A histidine on a loop, beside a run of strand residues, marks this site on a PPC domain-containing protein from Bdellovibrionota. The binder is an antibody Fv.

Target sequence: MEWTTVENGDCLIRMNKDQEIMTALTQWAIDNGHSAGSFQAIGALKEAELGYYHLHSQTYDKKVFKDEMELISLHGNLSLVDGKPFVHIHVSLGDAEFKVWGGHLFNGKVAVTCEIFFRPFKANVYREFNPDIGLKHLCFIHNNR

Starting binder: VH: QVQLVQSGAEVKKPGSSVKVSCKASGGTISDDKISWVRQAPGQGLEWMGWIIPDEGNANYAQKFQGRVIITADESSNTAYMELNSLKSEDTAVYYCAKNLVIEEEGIIRSGGDGFDIWGQGTMVTVSS VL: DIVLTQTPLSLPVSLGDQASISCRSSQSLLDSYGNTYLHWYLQKPGQSPKLLIYKVSNRASGVPDRFSGSGSGTDFTLKISRVEAEDLGVYFCSQYLQGGKYTFGAGTKLELK

Predicted complex (target, then binder):
């Protein structure tokens, strides 16, 4: 993939065919020293695994898409889990019949390109497991404690 | 037809640790939680905890909180249970288990259904 | 934690008898979404447990129709209409309620008189 930093510190990223979004963004964040921020993207995927979380059972339903799909929207954030960058992403995917499917993204393989905007934060943001919901929730470090 | 194959029997001394593996074949560990359940000789079943392999989220029974670590490695399709500070009362057969999963219209549904698939069990004996 | 109390702890039978095993919960197992995650297992000597009934009354794949589950709230029953030799062993109920934790009953041993 290729990227550039714009004047205000925001990043534009072009992800190439056959790259997997979650692993590529995680490694990119490591390589560039990013620990917090937000993601937005458009593009095309040829494979995606989506999830829907049920609070009552604390489990995901999952659906794998192997058709080429429009990546209509990607929204996500970057935070630290055990001191390491962790990418959390939800997507909307358009199919050839113009129907939309959405959910939590477990993995997504780029079909053509994905164009990703990253806004870094200078904040101490991490995640801890919350057993009441069965997920790692965002936690914030308050100054001088 | 998912199968869970566990590592072999172990003999341990008090105060040591044990790590039991649970490898899935014929399917993935990632389609629902993996739980660990133990059974002391002549006794009932005791749930220890579960993991959601995709994100590594684990939840533990209160009795084992602080002594048990459950992890998963999706690349090797293997879950692990590590029990620390072993005592003689930890002598038991340790099972891994998966919840019943239902596929509907290409959707893999899971949701606290019973444990459908069990490993063969791993005997851990703690003696001095 | 939710406690499951099974009765009886031992159930002597003759082959062909009807058998009934009770599981009582310390609190209602009806969750806020209208689900009840009460399950039954059979463990034969030297074997892993096997799922018989899930969510109160649903038979797992391959389980004969002589097994049935019923109940609601705090009181649940497993029935065997005609006991066969392969049904001998220890029966466990289990529960799952919101908060992501499982517990088991102490077991009921089904054995020949």

The prefixes H: and L: mark the binder's heavy and light chains, each numbered sequentially, and unprefixed residues belong to the target. All structures and binding changes here are computed, not measured.

Initially, the light chain meets that histidine, His56, while CDR-H3 runs along Thr59 to Lys63 and CDR-H2 reaches Phe129 and Lys136. Each candidate is compared with the baseline, the best design so far.

We begin with H:N57H, H:I108E and H:R109E. H:Asn57 rests against Phe129 and Lys136, H:Ile108 shares a backbone hydrogen bond with Lys62, and H:Arg109 forms a salt bridge with Asp61. The predicted call is sharply reduced binding. No reliable pose emerges, but a carboxylate facing Asp61 would plausibly be repelled.

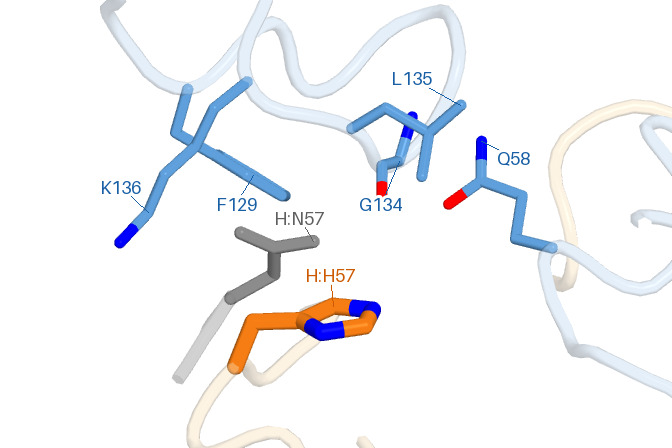
H:N57H near Phe129 and Lys136, with the old side chain gray, the new one orange and target residues blue. Only one of the repeated predictions is pictured each time, with dashes for its possible hydrogen bonds; the description keeps to bonds found in a majority of the models.

Next come H:I52Y, H:G106K and L:Y96R. H:Ile52 grazes Gln58 and Gly134, H:Gly106 grazes Lys62 and Lys63, and L:Tyr96 lies against Ser57, hydrogen-bonding to its backbone. Introduced together, they compromise predicted affinity. H:Tyr52 gains packing and a hydrogen bond at Tyr60, but L:Arg96 only brushes His56 and Ser57. Losing the light-chain ring may outweigh that gain.

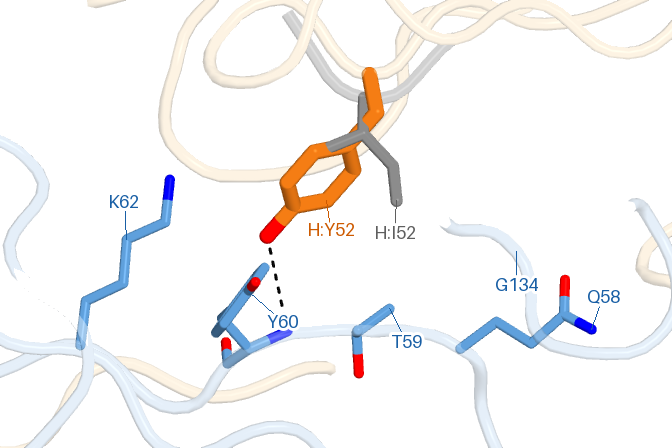
H:I52Y with Gln58, Tyr60 and Gly134.

H:D54I, H:R109K and L:Y37P alter the salt bridge from H:Asp54 to Lys62, the one from H:Arg109 to Asp61, and the hydrogen bond from L:Tyr37 to His56. In summary, the prediction is a major setback. The complex has no dependable pose, perhaps because three polar anchors are disturbed at once.

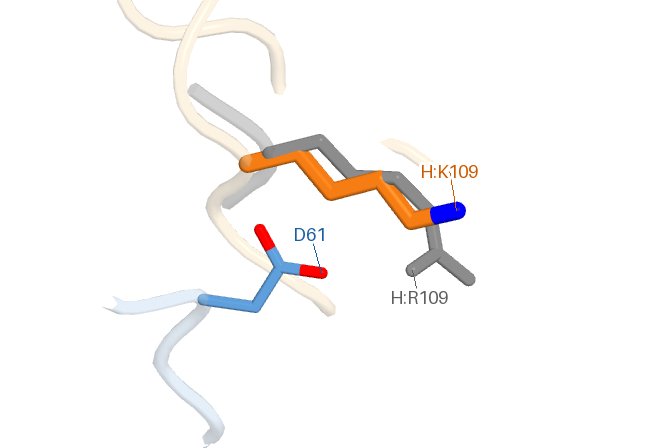
H:R109K beside Asp61.

In H:D32N, H:N59R and H:G106N, the outgoing H:Asn59 packs against Phe129, while H:Asp32 and H:Gly106 skim Thr59 and the Lys62–Lys63 pair, respectively. The computed binding call is a loss. H:Arg59 adds hydrogen bonds to Gln58 and Gly134, yet H:Ser30 and H:Asp54 lose their bonds to Lys62, possibly offsetting them.

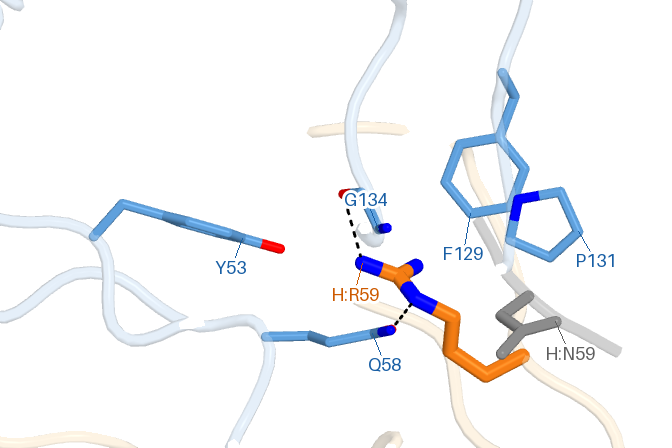
H:N59R with Gln58, Phe129 and Gly134.

Now consider H:N57G and H:N99D. H:Asn57 lies on Phe129 and Lys136, and H:Asn99 has no stable target contact. The model calls binding reduced. H:Gly57 hardly reaches Phe129, H:Asp99 stays out of contact, and neighboring bonds reshuffle. Either the lost packing or the new charge could be responsible.

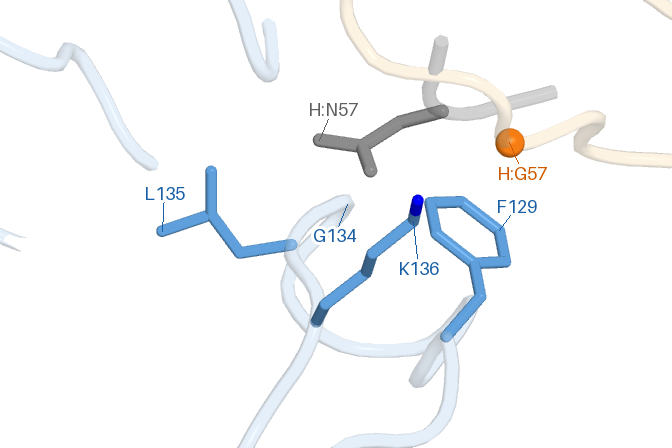
H:N57G near Phe129 and Lys136.

Another candidate combines H:A58V, H:I108E and H:S110P. H:Ala58 brushes Phe129, H:Ile108 pairs with the Lys62 backbone, and H:Ser110 hydrogen-bonds to Thr59, Tyr60 and Asp61. Expected affinity is severely compromised. The pose is unresolved, though proline, lacking both a hydroxyl and an amide hydrogen, seems ill suited to serine's job.

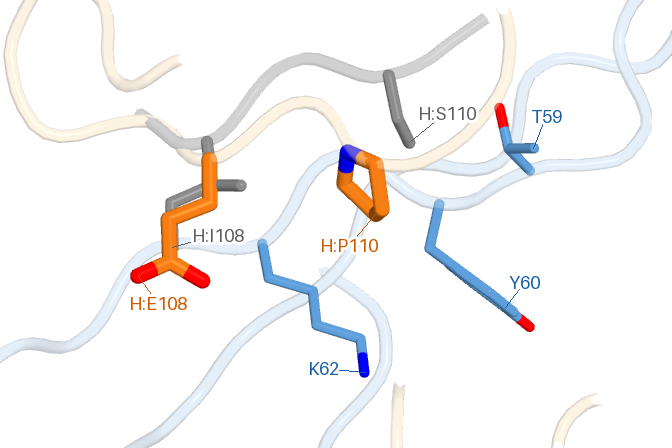
H:S110P and H:I108E along Thr59, Tyr60 and Lys62.

Take H:I52V, H:G112E and L:Y37K. H:Ile52 lightly meets Gln58 and Gly134, H:Gly112 has no lasting contact, and L:Tyr37 both packs on and hydrogen-bonds to His56. The modelled summary is a large setback. Without a trustworthy pose, we can only suspect that a flexible lysine replaces the ring poorly.

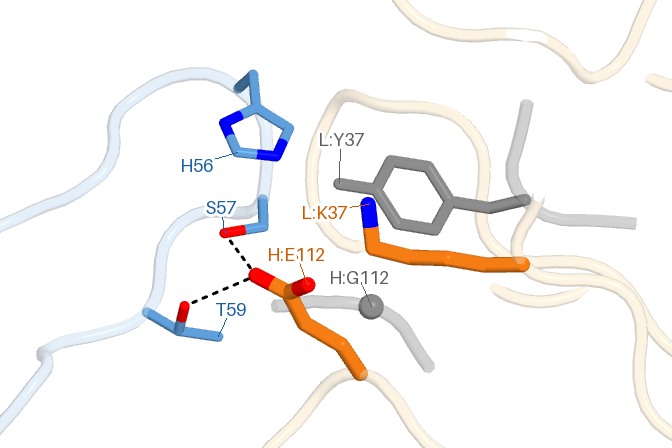
H:G112E and L:Y37K near His56, Ser57 and Thr59.

With H:D31N, H:D54V and H:N57Q, the changes fall on H:Asp31, which skims Lys62, H:Asp54, which bridges to Lys62 and touches Phe106, and H:Asn57, against Phe129 and Lys136. The predicted binding call is a loss. H:Asn31 and H:Asp32 take up Lys62, and H:Gln57 keeps Phe129. However, hydrogen bonds to His104 and Lys63 disappear, suggesting an unhelpful shift of the loops.

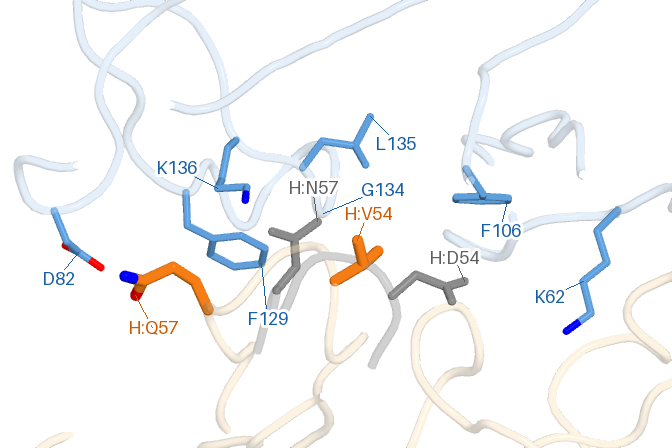
H:N57Q and H:D54V near Lys62, Phe106, Phe129 and Lys136.

We turn to H:G56S, H:R109G and H:G111H. H:Gly56 grazes Lys136, H:Gly111 grazes Ser57 and Thr59, and H:Arg109 pairs with Asp61. The prediction is weaker binding. The placement is uncertain, but glycine cannot supply a salt bridge, and histidine may crowd the loop.

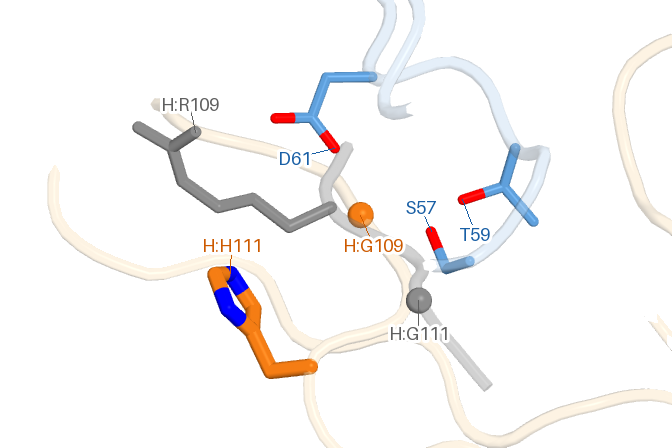
H:G111H and H:R109G, overlaid on the baseline pose, with Ser57, Thr59 and Asp61.

H:G106W, H:I107Y and H:R109H all lie in CDR-H3, where H:Gly106 brushes Lys62 and Lys63, H:Ile107 packs on Asp61 and Lys63, and H:Arg109 holds Asp61. Together they give a much lower computed affinity. No convincing pose is found. Three rings may be too bulky, and a mostly neutral histidine is a weak substitute for arginine's charge.

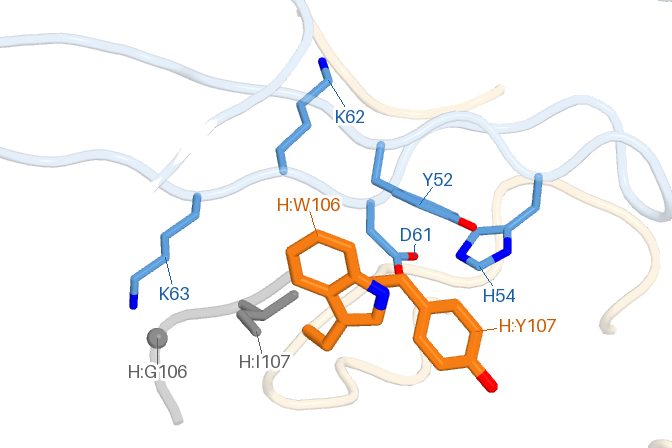
H:G106W and H:I107Y, overlaid on the baseline pose, near Asp61, Lys62 and Lys63.

Consider H:G111N and L:Y37F. H:Gly111 skims Ser57 and Thr59, and L:Tyr37 hydrogen-bonds to His56. The predicted summary is a setback. L:Phe37 keeps the packing but cannot make the bond, H:Asn111 adds only glancing contact, and H:Glu55 releases His104. The missing hydroxyl is a plausible cause, though it is not tested alone.

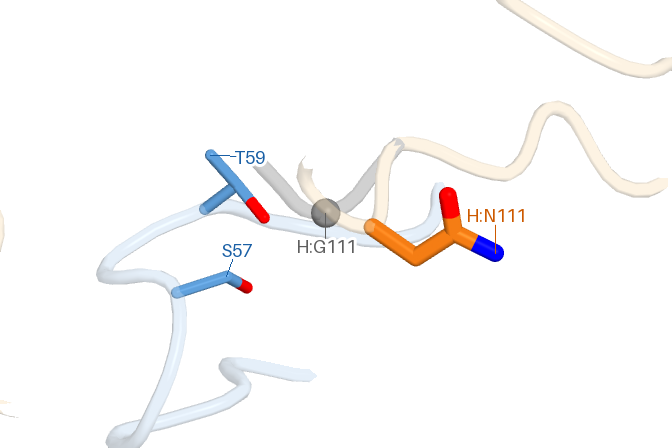
H:G111N beside Ser57 and Thr59.

H:I108V and H:G112P replace an isoleucine whose backbone pairs with Lys62 and a glycine with no steady partner. The modelled binding call is a gain, and both swaps enter the baseline. H:Val108 preserves the backbone bond, H:Pro112 packs against Ser57, and L:Asp31 and L:Tyr96 gain hydrogen bonds to His56, the latter giving up its bond to Ser57. Proline may stiffen the loop in a useful shape.

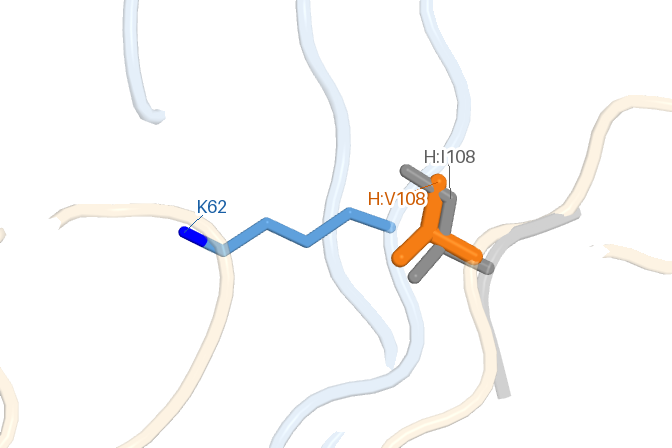
H:I108V beside Lys62.

On this baseline we try H:N57G, H:D113F and L:Q98K. H:Asn57 contacts Phe129 and Lys136, H:Asp113 has no stable contact, and L:Gln98 grazes His56. The predicted call is enhanced binding, so all three are kept. None of the new residues makes substantial contact, although H:Trp50 now packs on Phe129 and H:Glu55 on Leu135, while H:Asp54 leaves Lys62 and Phe106. The contacts offer no clear explanation. Since H:N57G also appears in a losing candidate, its partners or background probably matter.

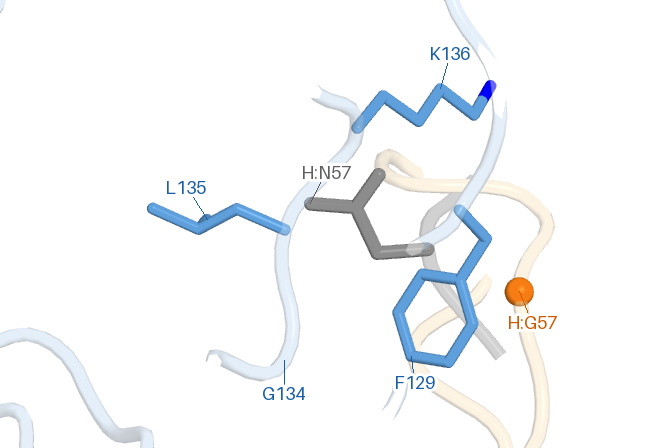
H:N57G with Phe129, Leu135 and Lys136.

Next are H:K33H, L:D31N and L:Y33T. H:Lys33 hydrogen-bonds to the Ser57 backbone and packs on Gln58. L:Asp31 only brushes His56 in the current model, while L:Tyr33 packs against it. Introduced into the binder, the trio improves predicted affinity and is carried forward. H:His33 packs on Gln58 and bonds to its backbone, both light-chain contacts persist, and H:Ile52 replaces H:Trp50 on Phe129. The compact histidine may fit better than lysine, but the credit cannot be divided.

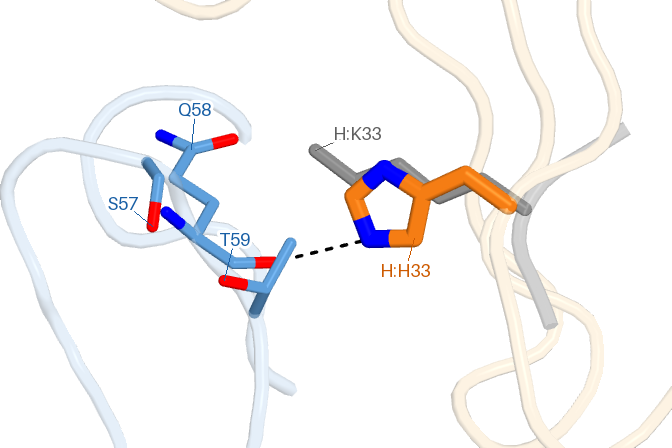
H:K33H with Ser57, Gln58 and Thr59.

Now take H:D54N, H:R109K and L:T33Q. H:Asp54 is by now out of steady contact, H:Arg109 still bridges to Asp61, and L:Thr33 packs on His56. The computed summary is a setback. H:Asn54 gains Phe106, but H:Lys109 touches Asp61 without a salt bridge, L:Gln33 scarcely reaches His56, and L:Tyr37 loses its hydrogen bond. Weakening both anchors probably explains the decline.

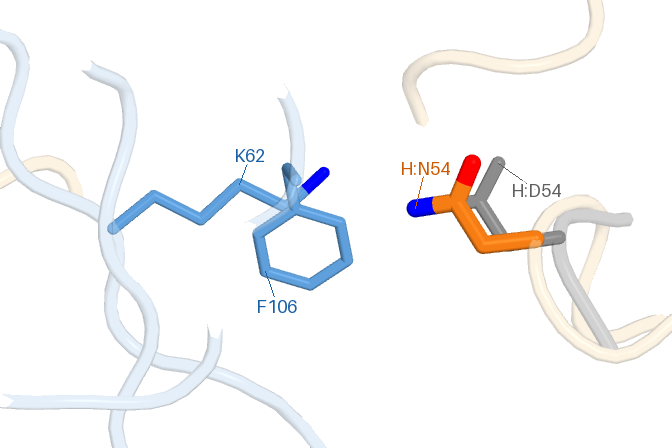
H:D54N near Lys62 and Phe106.

The best design therefore carries H:K33H, H:N57G, H:I108V, H:G112P, H:D113F, L:D31N, L:Y33T and L:Q98K. It is predicted to bind far better than the start, with a confidently modelled interface.

Final binder: VH: QVQLVQSGAEVKKPGSSVKVSCKASGGTISDDHISWVRQAPGQGLEWMGWIIPDEGGANYAQKFQGRVIITADESSNTAYMELNSLKSEDTAVYYCAKNLVIEEEGIVRSGPFGFDIWGQGTMVTVSS VL: DIVLTQTPLSLPVSLGDQASISCRSSQSLLNSTGNTYLHWYLQKPGQSPKLLIYKVSNRASGVPDRFSGSGSGTDFTLKISRVEAEDLGVYFCSQYLKGGKYTFGAGTKLELK

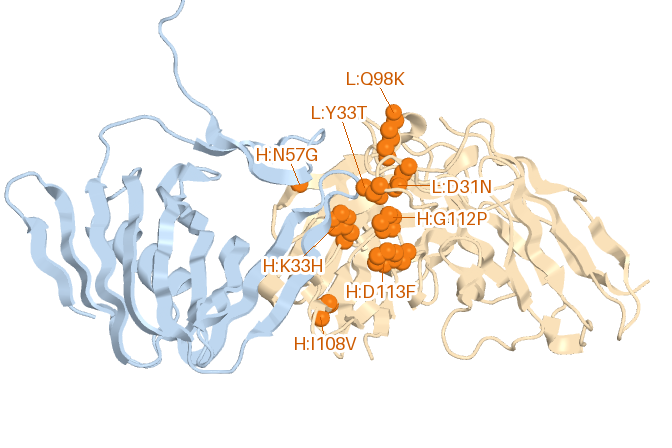
The final complex, with the target pale blue, the binder pale orange and changed side chains as orange spheres.

What does this target want? The predictions favor a CDR-H3 that follows the Thr59–Lys63 strand, with hydrophobic H:Ile107, backbone bonds from H:Glu105, H:Val108 and H:Ser110, and H:Arg109 against Asp61. Every candidate replacing that arginine fares worse, even with lysine, though always alongside other swaps.

Around His56 and Ser57, they favor the hydrogen-bonding rings of L:Tyr37 and L:Tyr96, with compact packing from L:Thr33 and H:Pro112. H:His33 supplies a polar ring at Gln58, H:Ile52 covers Phe129 with a nonpolar side chain, and H:Glu55 bonds to Lys136. The salt bridge to Lys62 appears dispensable.

The same predictions, all drawn from combined swaps, discourage acidic residues at H:108 and H:109, proline at H:110, larger residues at H:Gly106 and H:Gly111, and loss of either anchoring tyrosine.